Engineer: The target is the lactose-specific IIa component of a PTS system from Peptoniphilaceae. Its helical surface mixes oily side chains with histidines and other polar groups. How can a nanobody cover the former without stranding the latter away from water?

The target sequence is: MDEIEKEYELAFNIIVLAGESRSLSNESMDATENFDFESSENLIKKAQEQFYECHKLHAELLTNEANGDKYDVNIIMVHAQDHLTLATMAIDNAKRLLKLYKKLKKMEGGK

The starting nanobody is: QVQLQESGGGLVQAGGSLRLSCAASGNISEYDSMGWYRQAPGKEREFVAAIYPGGITYYADSVKGRFTISRDNAKNTVYLQMNSLKPEDTAVYYCASLVRGYWGQGTQVTVSS

Backbone model:
């Protein structure tokens, strides 16, 4: 059982799952810019569901470290955590953009 | 350097409620992911709840529907509202910065029958 090999697999899985969530968030923002708010909301929901899988890996890492397992800090694990953070920021940005465009639509409708 | 300080623990009867607070000091980003873990006597520390940027929250199955995690970014404070408490919720509760790996010292919650 090679702890370094396990860390690399965890890091790559986080990168993939975070990337999939981030792609859905980007699609949501595209839908928002076309005023397709129903699609945007559905894509945000899917991005959050996809991020849940990434969260499970992240929470497991922290749980194992808290219980005495030691994981080396290395470049690939730092890179994976950057992807995780970017995915959460993308979801937040998608939600903010949707809120802004709903305001813009209401302002246009008031003309 | 971030320091985390939990508060709000105590003794409560089954069915009761408690609200835990986790104040963060130092340079903490509003985008940091925060969470609560707990450790019951004789058991390993386990995940309870997490909050991510954008208001994304996750819960352990054992607390879903009873516990609510929330955040006030202006105060750099994370909360855990614990309702319908059970004796099996008795534990030391720890606040954590999930990405940065910082832990608080813990606050004791004891739920009596």
């Amino acid at each position: 059982m090679d702890e370094i090999e396990k860390e690399y697999e965890l890091a790559f899985n986080i990168i993939v799952l975070a990337g999939e969530s981030r792609s859905l968030s980007n699609e949501s923002m595209d839908a928002t810019e076309n005023f397709d708010f129903e699609s945007s909301e559905n894509l945000i929901k899917k991005a959050q569901e996809q991020f849940y899988e990434c969260h499970k890996l992240h929470a497991e890492l922290l749980t194992n470290e808290a219980n005495g397992d030691k994981y080396d800090v290395n470049i690939i694990m730092v890179h994976a955590q950057d992807h995780l953070t970017l995915a959460t920021m993308a979801i937040d940005n998608a939600k903010r953009l949707l809120k802004l465009y709903k305001k813009l639509k209401k302002m246009e409708g008031g003309k | 350097q971030v320091q985390l300080q939990e508060s709000g623990g105590g003794l409560v009867q089954a069915g009761g409620s408690l609200r835990l607070s986790c104040a963060a000091s130092g340079n903490i980003s509003e985008y940091d992911s925060m969470g609560w873990y707990r450790q019951a006597p004789g058991k390993e520390r386990e995940f309870v709840a997490a909050i991510y940027p954008g208001g994304i929250t996750y819960y352990a199955d054992s607390v879903k529907g009873r516990f609510t995690i929330s955040r006030d970014n202006a105060k750099n404070t994370v909360y855990l509202q614990m309702n319908s408490l059970k004796p099996e919720d008795t534990a030391v509760y720890y606040c954590a910065s999930l990405v940065r790996g910082y832990w608080g010292q813990g606050t004791q919650v004891t739920v009596s029958s």

Analyst: Every structure and binding effect here is computed, and none is measured in a laboratory. Numbering runs sequentially along each chain and follows no antibody scheme. At the start, the binder's CDR2 loop lies against target Phe51, His55 and Thr88, while its framework covers target Leu62, Ala66 and Asn67.

Engineer: Call the best design so far the incumbent, and take each mutant as built on it. Where does A50H stand relative to the starting design?

Analyst: Ahead in predicted binding, so it becomes the incumbent. Binder Ala50, in CDR2, only grazes target His55. Histidine reaches far enough to hydrogen-bond to His55 and rest against both it and target Ala59. Filling that space with a polar ring probably outweighs the hydrogen bonds lost between binder Tyr37 and the target Ala59 backbone, and between the binder Leu98 backbone and target His58.

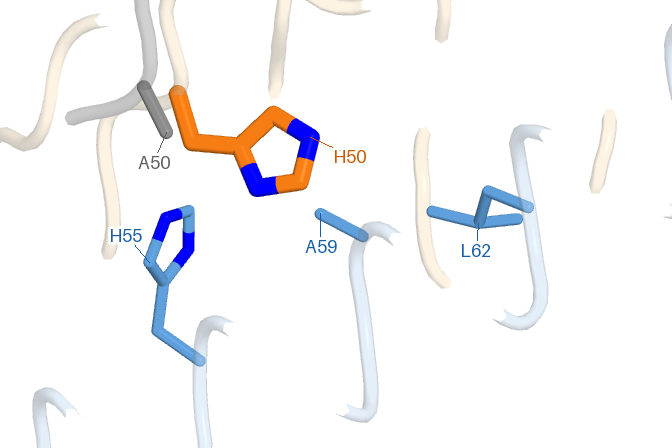
A50H is shown with the old side chain in gray, the new one in orange, and target His55, Ala59 and Leu62 in blue. Each close-up shows one of several predicted models, with close polar atoms joined by dashes; the text counts only contacts that most of the models share.

Engineer: Is Y52L harmful or helpful?

Analyst: Very harmful, the prediction suggests. Binder Tyr52, in CDR2, nestles among target Phe51, His55, His58, Leu84 and Thr88, and hydrogen-bonds to both histidines. With leucine, no reliable arrangement of the complex emerges. Leucine offers neither a flat ring nor a hydroxyl, so oiliness alone seems insufficient here.

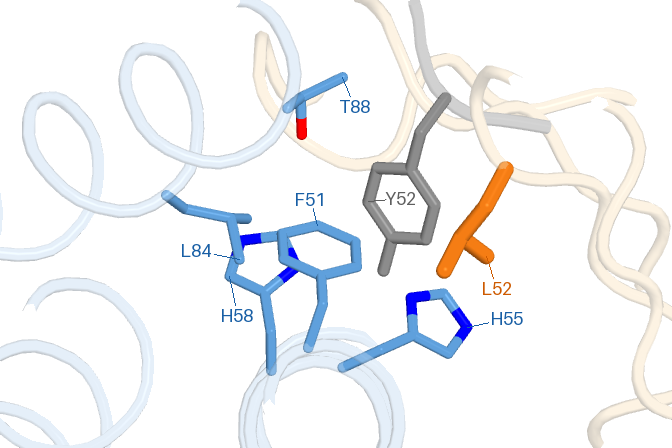
Y52L is shown with target Phe51, His55, His58, Leu84 and Thr88.

Engineer: Is Y58N expected to give the target a stronger partner than the incumbent?

Analyst: No, a far weaker one is predicted. Binder Tyr58, also in CDR2, lies against target Phe51, Tyr52 and His55. The mutant cannot be placed with confidence, plausibly because a short, polar amide covers that cluster of rings poorly.

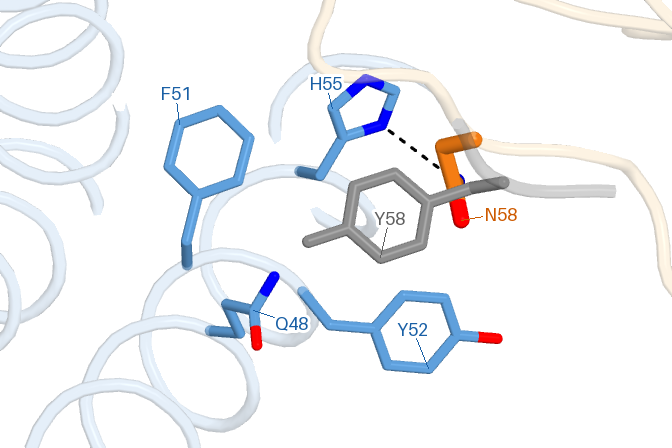
Y58N is shown with target Gln48, Phe51, Tyr52 and His55.

Engineer: Is Y31M a gain or a loss?

Analyst: A wash, as modelled, so the incumbent stays. Binder Tyr31, in CDR1, skims target Met89, and flexible methionine settles against it more fully. The closer contact brings no evident benefit.

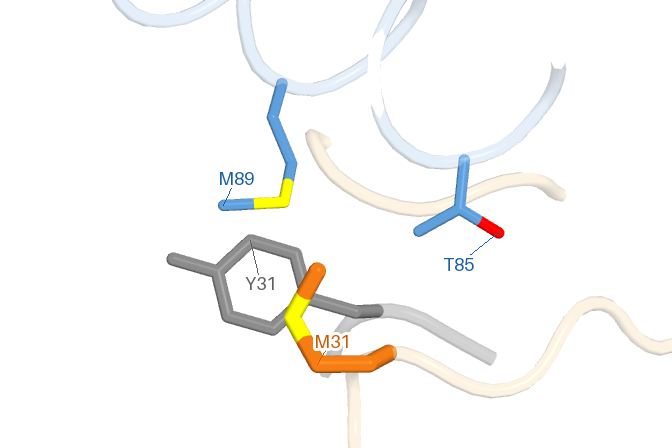
Y31M is shown with target Thr85 and Met89.

Engineer: Should Y58L be avoided?

Analyst: Yes, predicted binding drops. Leucine still meets target Phe51, Tyr52 and His55, and binder Ile56 even picks up target Phe51, so the contacts alone do not explain it. My inference is that a branched hydrocarbon suits this patch better than asparagine does, but less well than a flat ring.

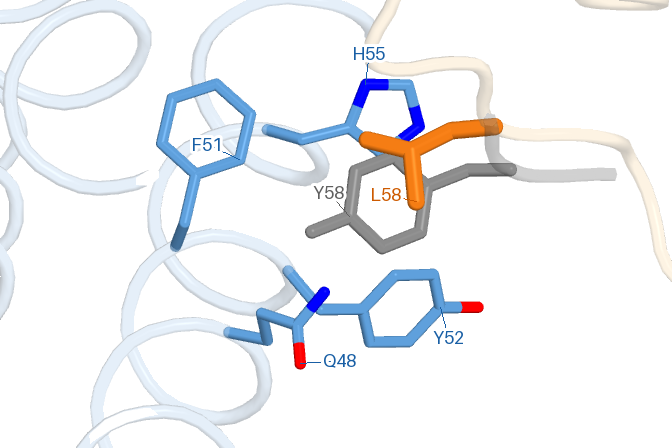
Y58L is shown with target Gln48, Phe51, Tyr52 and His55.

Engineer: Where does G101F stand against the incumbent?

Analyst: Ahead in the prediction, and it is carried forward with A50H. Binder Gly101, in CDR3, has no consistent contact with the target, whereas phenylalanine reaches target Leu61 and Leu62. Framework residues Tyr37 and Trp103 of the binder also gain contact with that Leu62, and Trp103 hydrogen-bonds to target Glu65. The new ring probably buries exposed leucine surface and helps seat its neighbours.

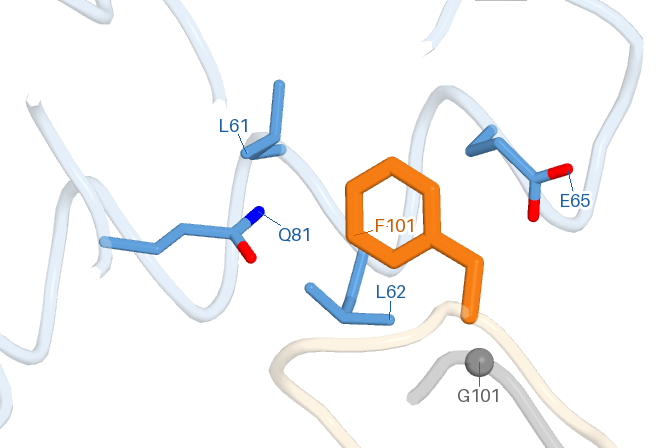
G101F is shown with target Leu61, Leu62, Glu65 and Gln81.

Engineer: Does G54Y+Y58F+V99S help or harm?

Analyst: It is predicted to help, and all three swaps join the incumbent. In CDR2, binder Gly54 only brushes target Asp92, while tyrosine spreads across target Thr88, Met89 and Asp92. Binder Phe58 keeps target Phe51, Tyr52 and His55, suggesting that the hydroxyl is dispensable. In CDR3, binder Val99 leans on target Gln81, while serine hardly reaches it or target Val73.

Elsewhere, binder Phe101 gains target Glu65 and Val73, while binder Tyr31, Tyr52 and Ile56 lose target Met89, Thr88 and Ile91, respectively. The added tyrosine is a tempting explanation, but no single swap can take the credit.

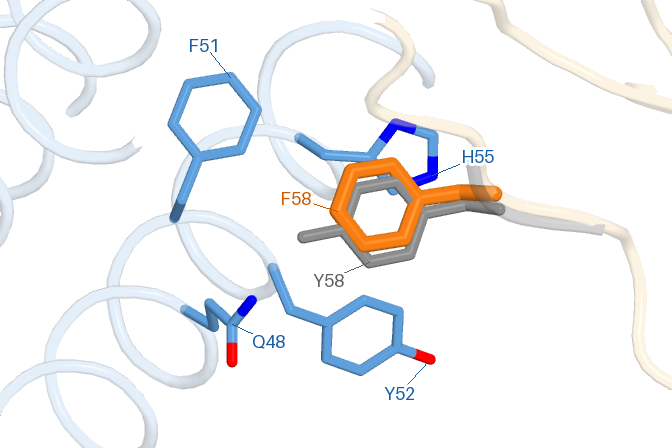
Y58F is shown with target Gln48, Phe51, Tyr52 and His55.

Engineer: Does Y52Q+F58P+S99R make a stronger predicted partner?

Analyst: No, a much weaker one is expected, with no trustworthy bound structure. The binder gives up Tyr52, which hydrogen-bonds to target His55 and His58, and the Phe58 ring beside target Phe51. Proline also constrains the backbone, and arginine adds bulk and charge where binder Ser99 sits near target Val73 and Gln81. Any of these could contribute.

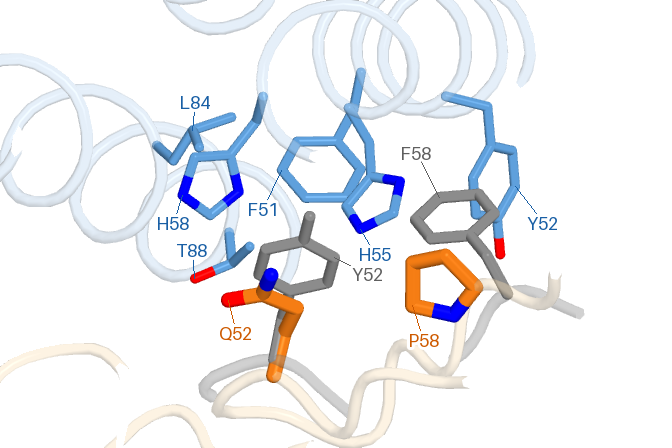
Y52Q+F58P is shown with target Phe51, Tyr52, His55, His58, Leu84 and Thr88.

Engineer: In your view, is H50A+I56S+S99V a gain or a loss?

Analyst: A large loss, as computed. Binder Ala50 forfeits the hydrogen bond to target His55 and the close fit against it and target Ala59. Shrinking binder Ile56, in CDR2, to serine leaves only a glancing touch on target Phe51 and Thr88. Binder Val99 regains target Gln81, binder Tyr37 hydrogen-bonds to target Thr63 and the Ala59 backbone, and binder Tyr52 trades target Leu84 for Thr88. Hollowing out CDR2 probably outweighs the gains, though the swaps cannot be separated.

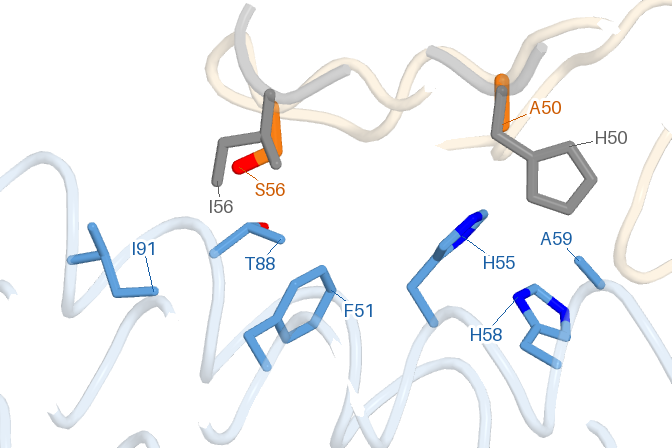
H50A+I56S is shown with target Phe51, His55, His58, Ala59, Thr88 and Ile91.

Engineer: Is L98R a swap to avoid?

Analyst: Yes, modelled binding falls steeply. Binder Leu98, in CDR3, sits against target His58 and Leu62. Arginine keeps His58 and makes a backbone hydrogen bond to target Gln81, but lets go of Leu62, and binder Tyr52 loses target Leu84. A charged group is probably costly to bury where leucine covers nonpolar surface.

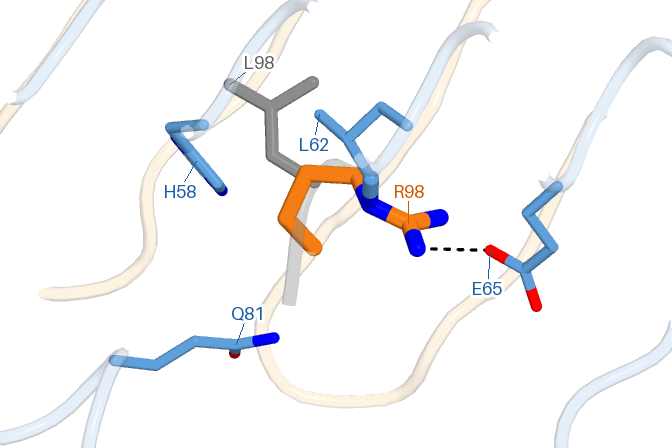
L98R is shown with target His58, Leu62, Glu65 and Gln81.

Engineer: How does Y52Q alone compare with the incumbent?

Analyst: It is predicted to be far behind, with no dependable placement on the target. Glutamine can form hydrogen bonds, but apparently cannot replace a tyrosine that bonds to target His55 and His58 while lying against target Phe51 and Leu84. Taken with the leucine mutant, this suggests the site favors a ring and a polar tip together.

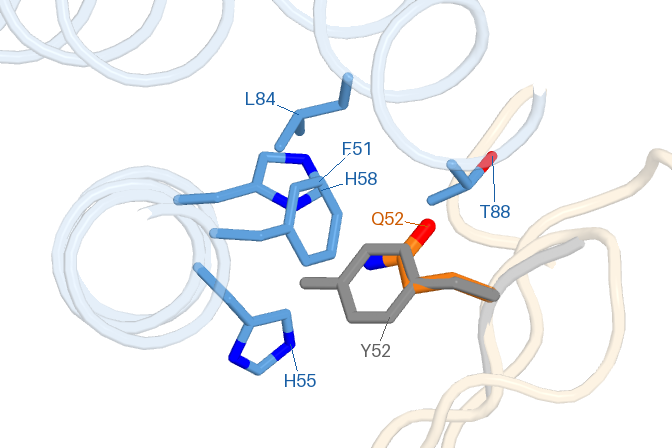
Y52Q is shown with target Phe51, His55, His58, Leu84 and Thr88.

Engineer: Is S33H helpful or harmful?

Analyst: Harmful, going by the prediction. Binder Ser33, in CDR1, scarcely meets target Leu84. Histidine presses against target His58, Gln81 and Leu84 and hydrogen-bonds to target Thr85. Binder Tyr31 also gains that Thr85, and binder Ser99 hydrogen-bonds to that Gln81. However, binder Tyr52 loses its hydrogen bond to target His55 and its contact with Leu84. The newcomer may be crowding a more valuable neighbour.

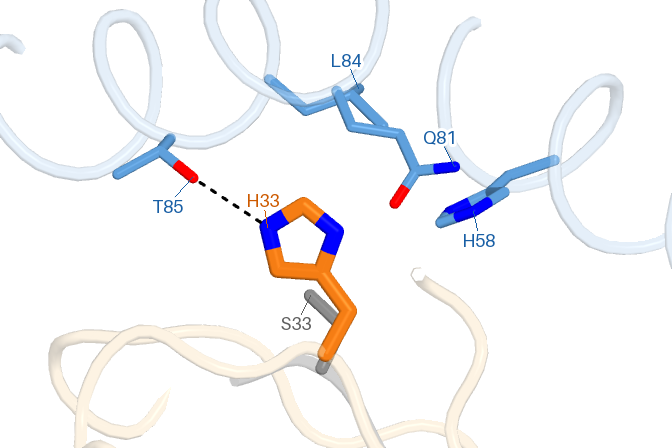
S33H is shown with target His58, Gln81, Leu84 and Thr85.

Engineer: Is H50K modelled as a stronger partner for the target?

Analyst: No, it is modelled as far weaker, and its position on the target is uncertain. Binder His50 fits against target His55 and Ala59 and hydrogen-bonds to the former. Lysine is long, flexible and charged, and presumably cannot reproduce that compact fit.

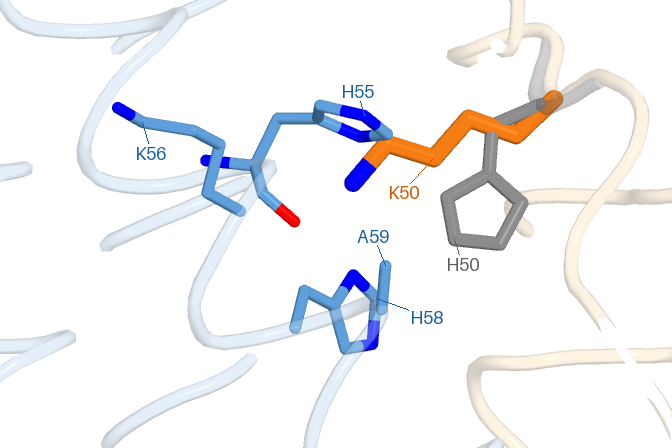
H50K is laid onto the earlier design's pose, with target His55, Lys56, His58 and Ala59.

Engineer: Does Y54F+F58E+R100K count as a gain or a loss?

Analyst: A heavy predicted loss, without a convincing bound structure. Binder Tyr54, which covers target Thr88, Met89 and Asp92, loses its hydroxyl. Binder Arg100, a CDR3 residue just grazing target Val73, keeps its charge as lysine. Replacing binder Phe58 with a carboxylate beside the target's aromatic cluster is the likeliest culprit chemically, but this mutant does not isolate it.

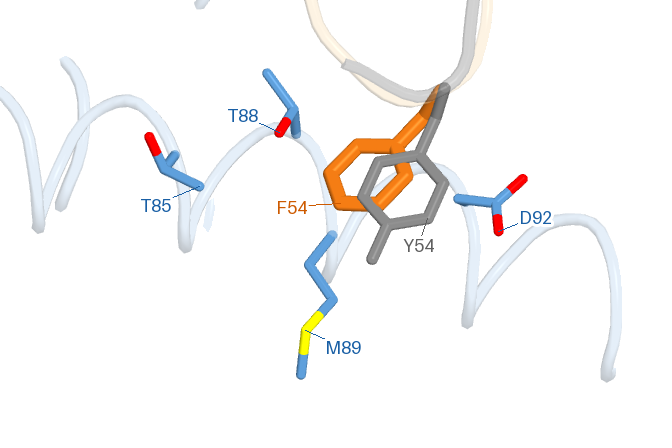
Y54F is laid onto the earlier design's pose, with target Thr85, Thr88, Met89 and Asp92.

Engineer: Should a designer avoid S33D?

Analyst: Yes, computed binding declines. Aspartate meets target His58 in place of serine's faint touch on target Leu84, and binder Phe101 loses target Glu65. Partly burying a charge may be costly, and since histidine also falls behind, binder position 33 seems to prefer something small.

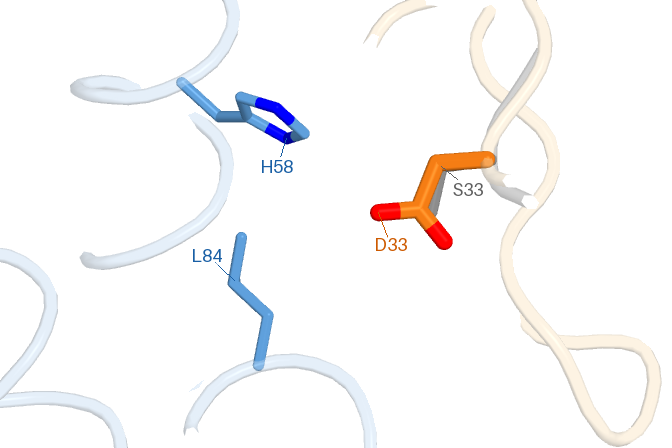
S33D is shown with target His58 and Leu84.

Engineer: Where does F58N stand relative to the incumbent?

Analyst: Far behind in predicted binding, with no reliable fit. The swap removes the binder ring lying against target Phe51, Tyr52 and His55. Asparagine fares badly whether it replaces tyrosine or phenylalanine, which points to the ring they share.

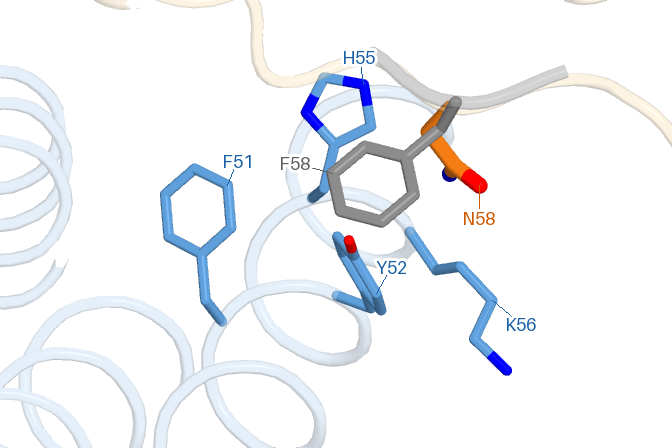
F58N is shown with target Phe51, Tyr52, His55 and Lys56.

Engineer: Which design is best overall?

Analyst: The one carrying A50H+G54Y+Y58F+V99S+G101F. It is predicted to bind far better than the start, and its interface is modelled with confidence.

Its sequence is: QVQLQESGGGLVQAGGSLRLSCAASGNISEYDSMGWYRQAPGKEREFVAHIYPYGITFYADSVKGRFTISRDNAKNTVYLQMNSLKPEDTAVYYCASLSRFYWGQGTQVTVSS

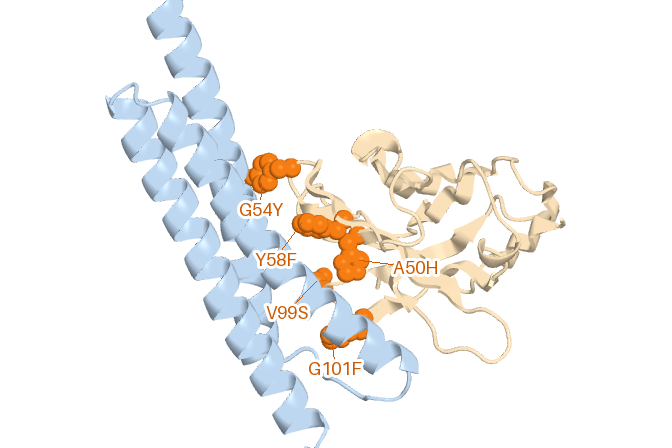
The whole final complex is shown with the target in pale blue, the binder in pale orange, and side chains that differ from the start as orange spheres.

Engineer: So what does this target want from a binder?

Analyst: The predictions favor a CDR2 rich in rings. Binder His50 and Tyr52 combine close packing with hydrogen bonds to the target's histidines, and binder position 58 prefers an aromatic ring against target Phe51, Tyr52 and His55. Binder Tyr54 and Ile56 extend the cover over target Thr88, although the evidence for each comes only from combined swaps.

Around target Leu62, they favor hydrophobic side chains, binder Leu98 and Phe101, backed by framework Tyr37 and Trp103. They disfavor leucine or glutamine at binder position 52, asparagine or leucine at 58, lysine at 50 and arginine at 98. They also favor keeping binder position 33 small, since extra contacts there appear to come at the expense of those already in place.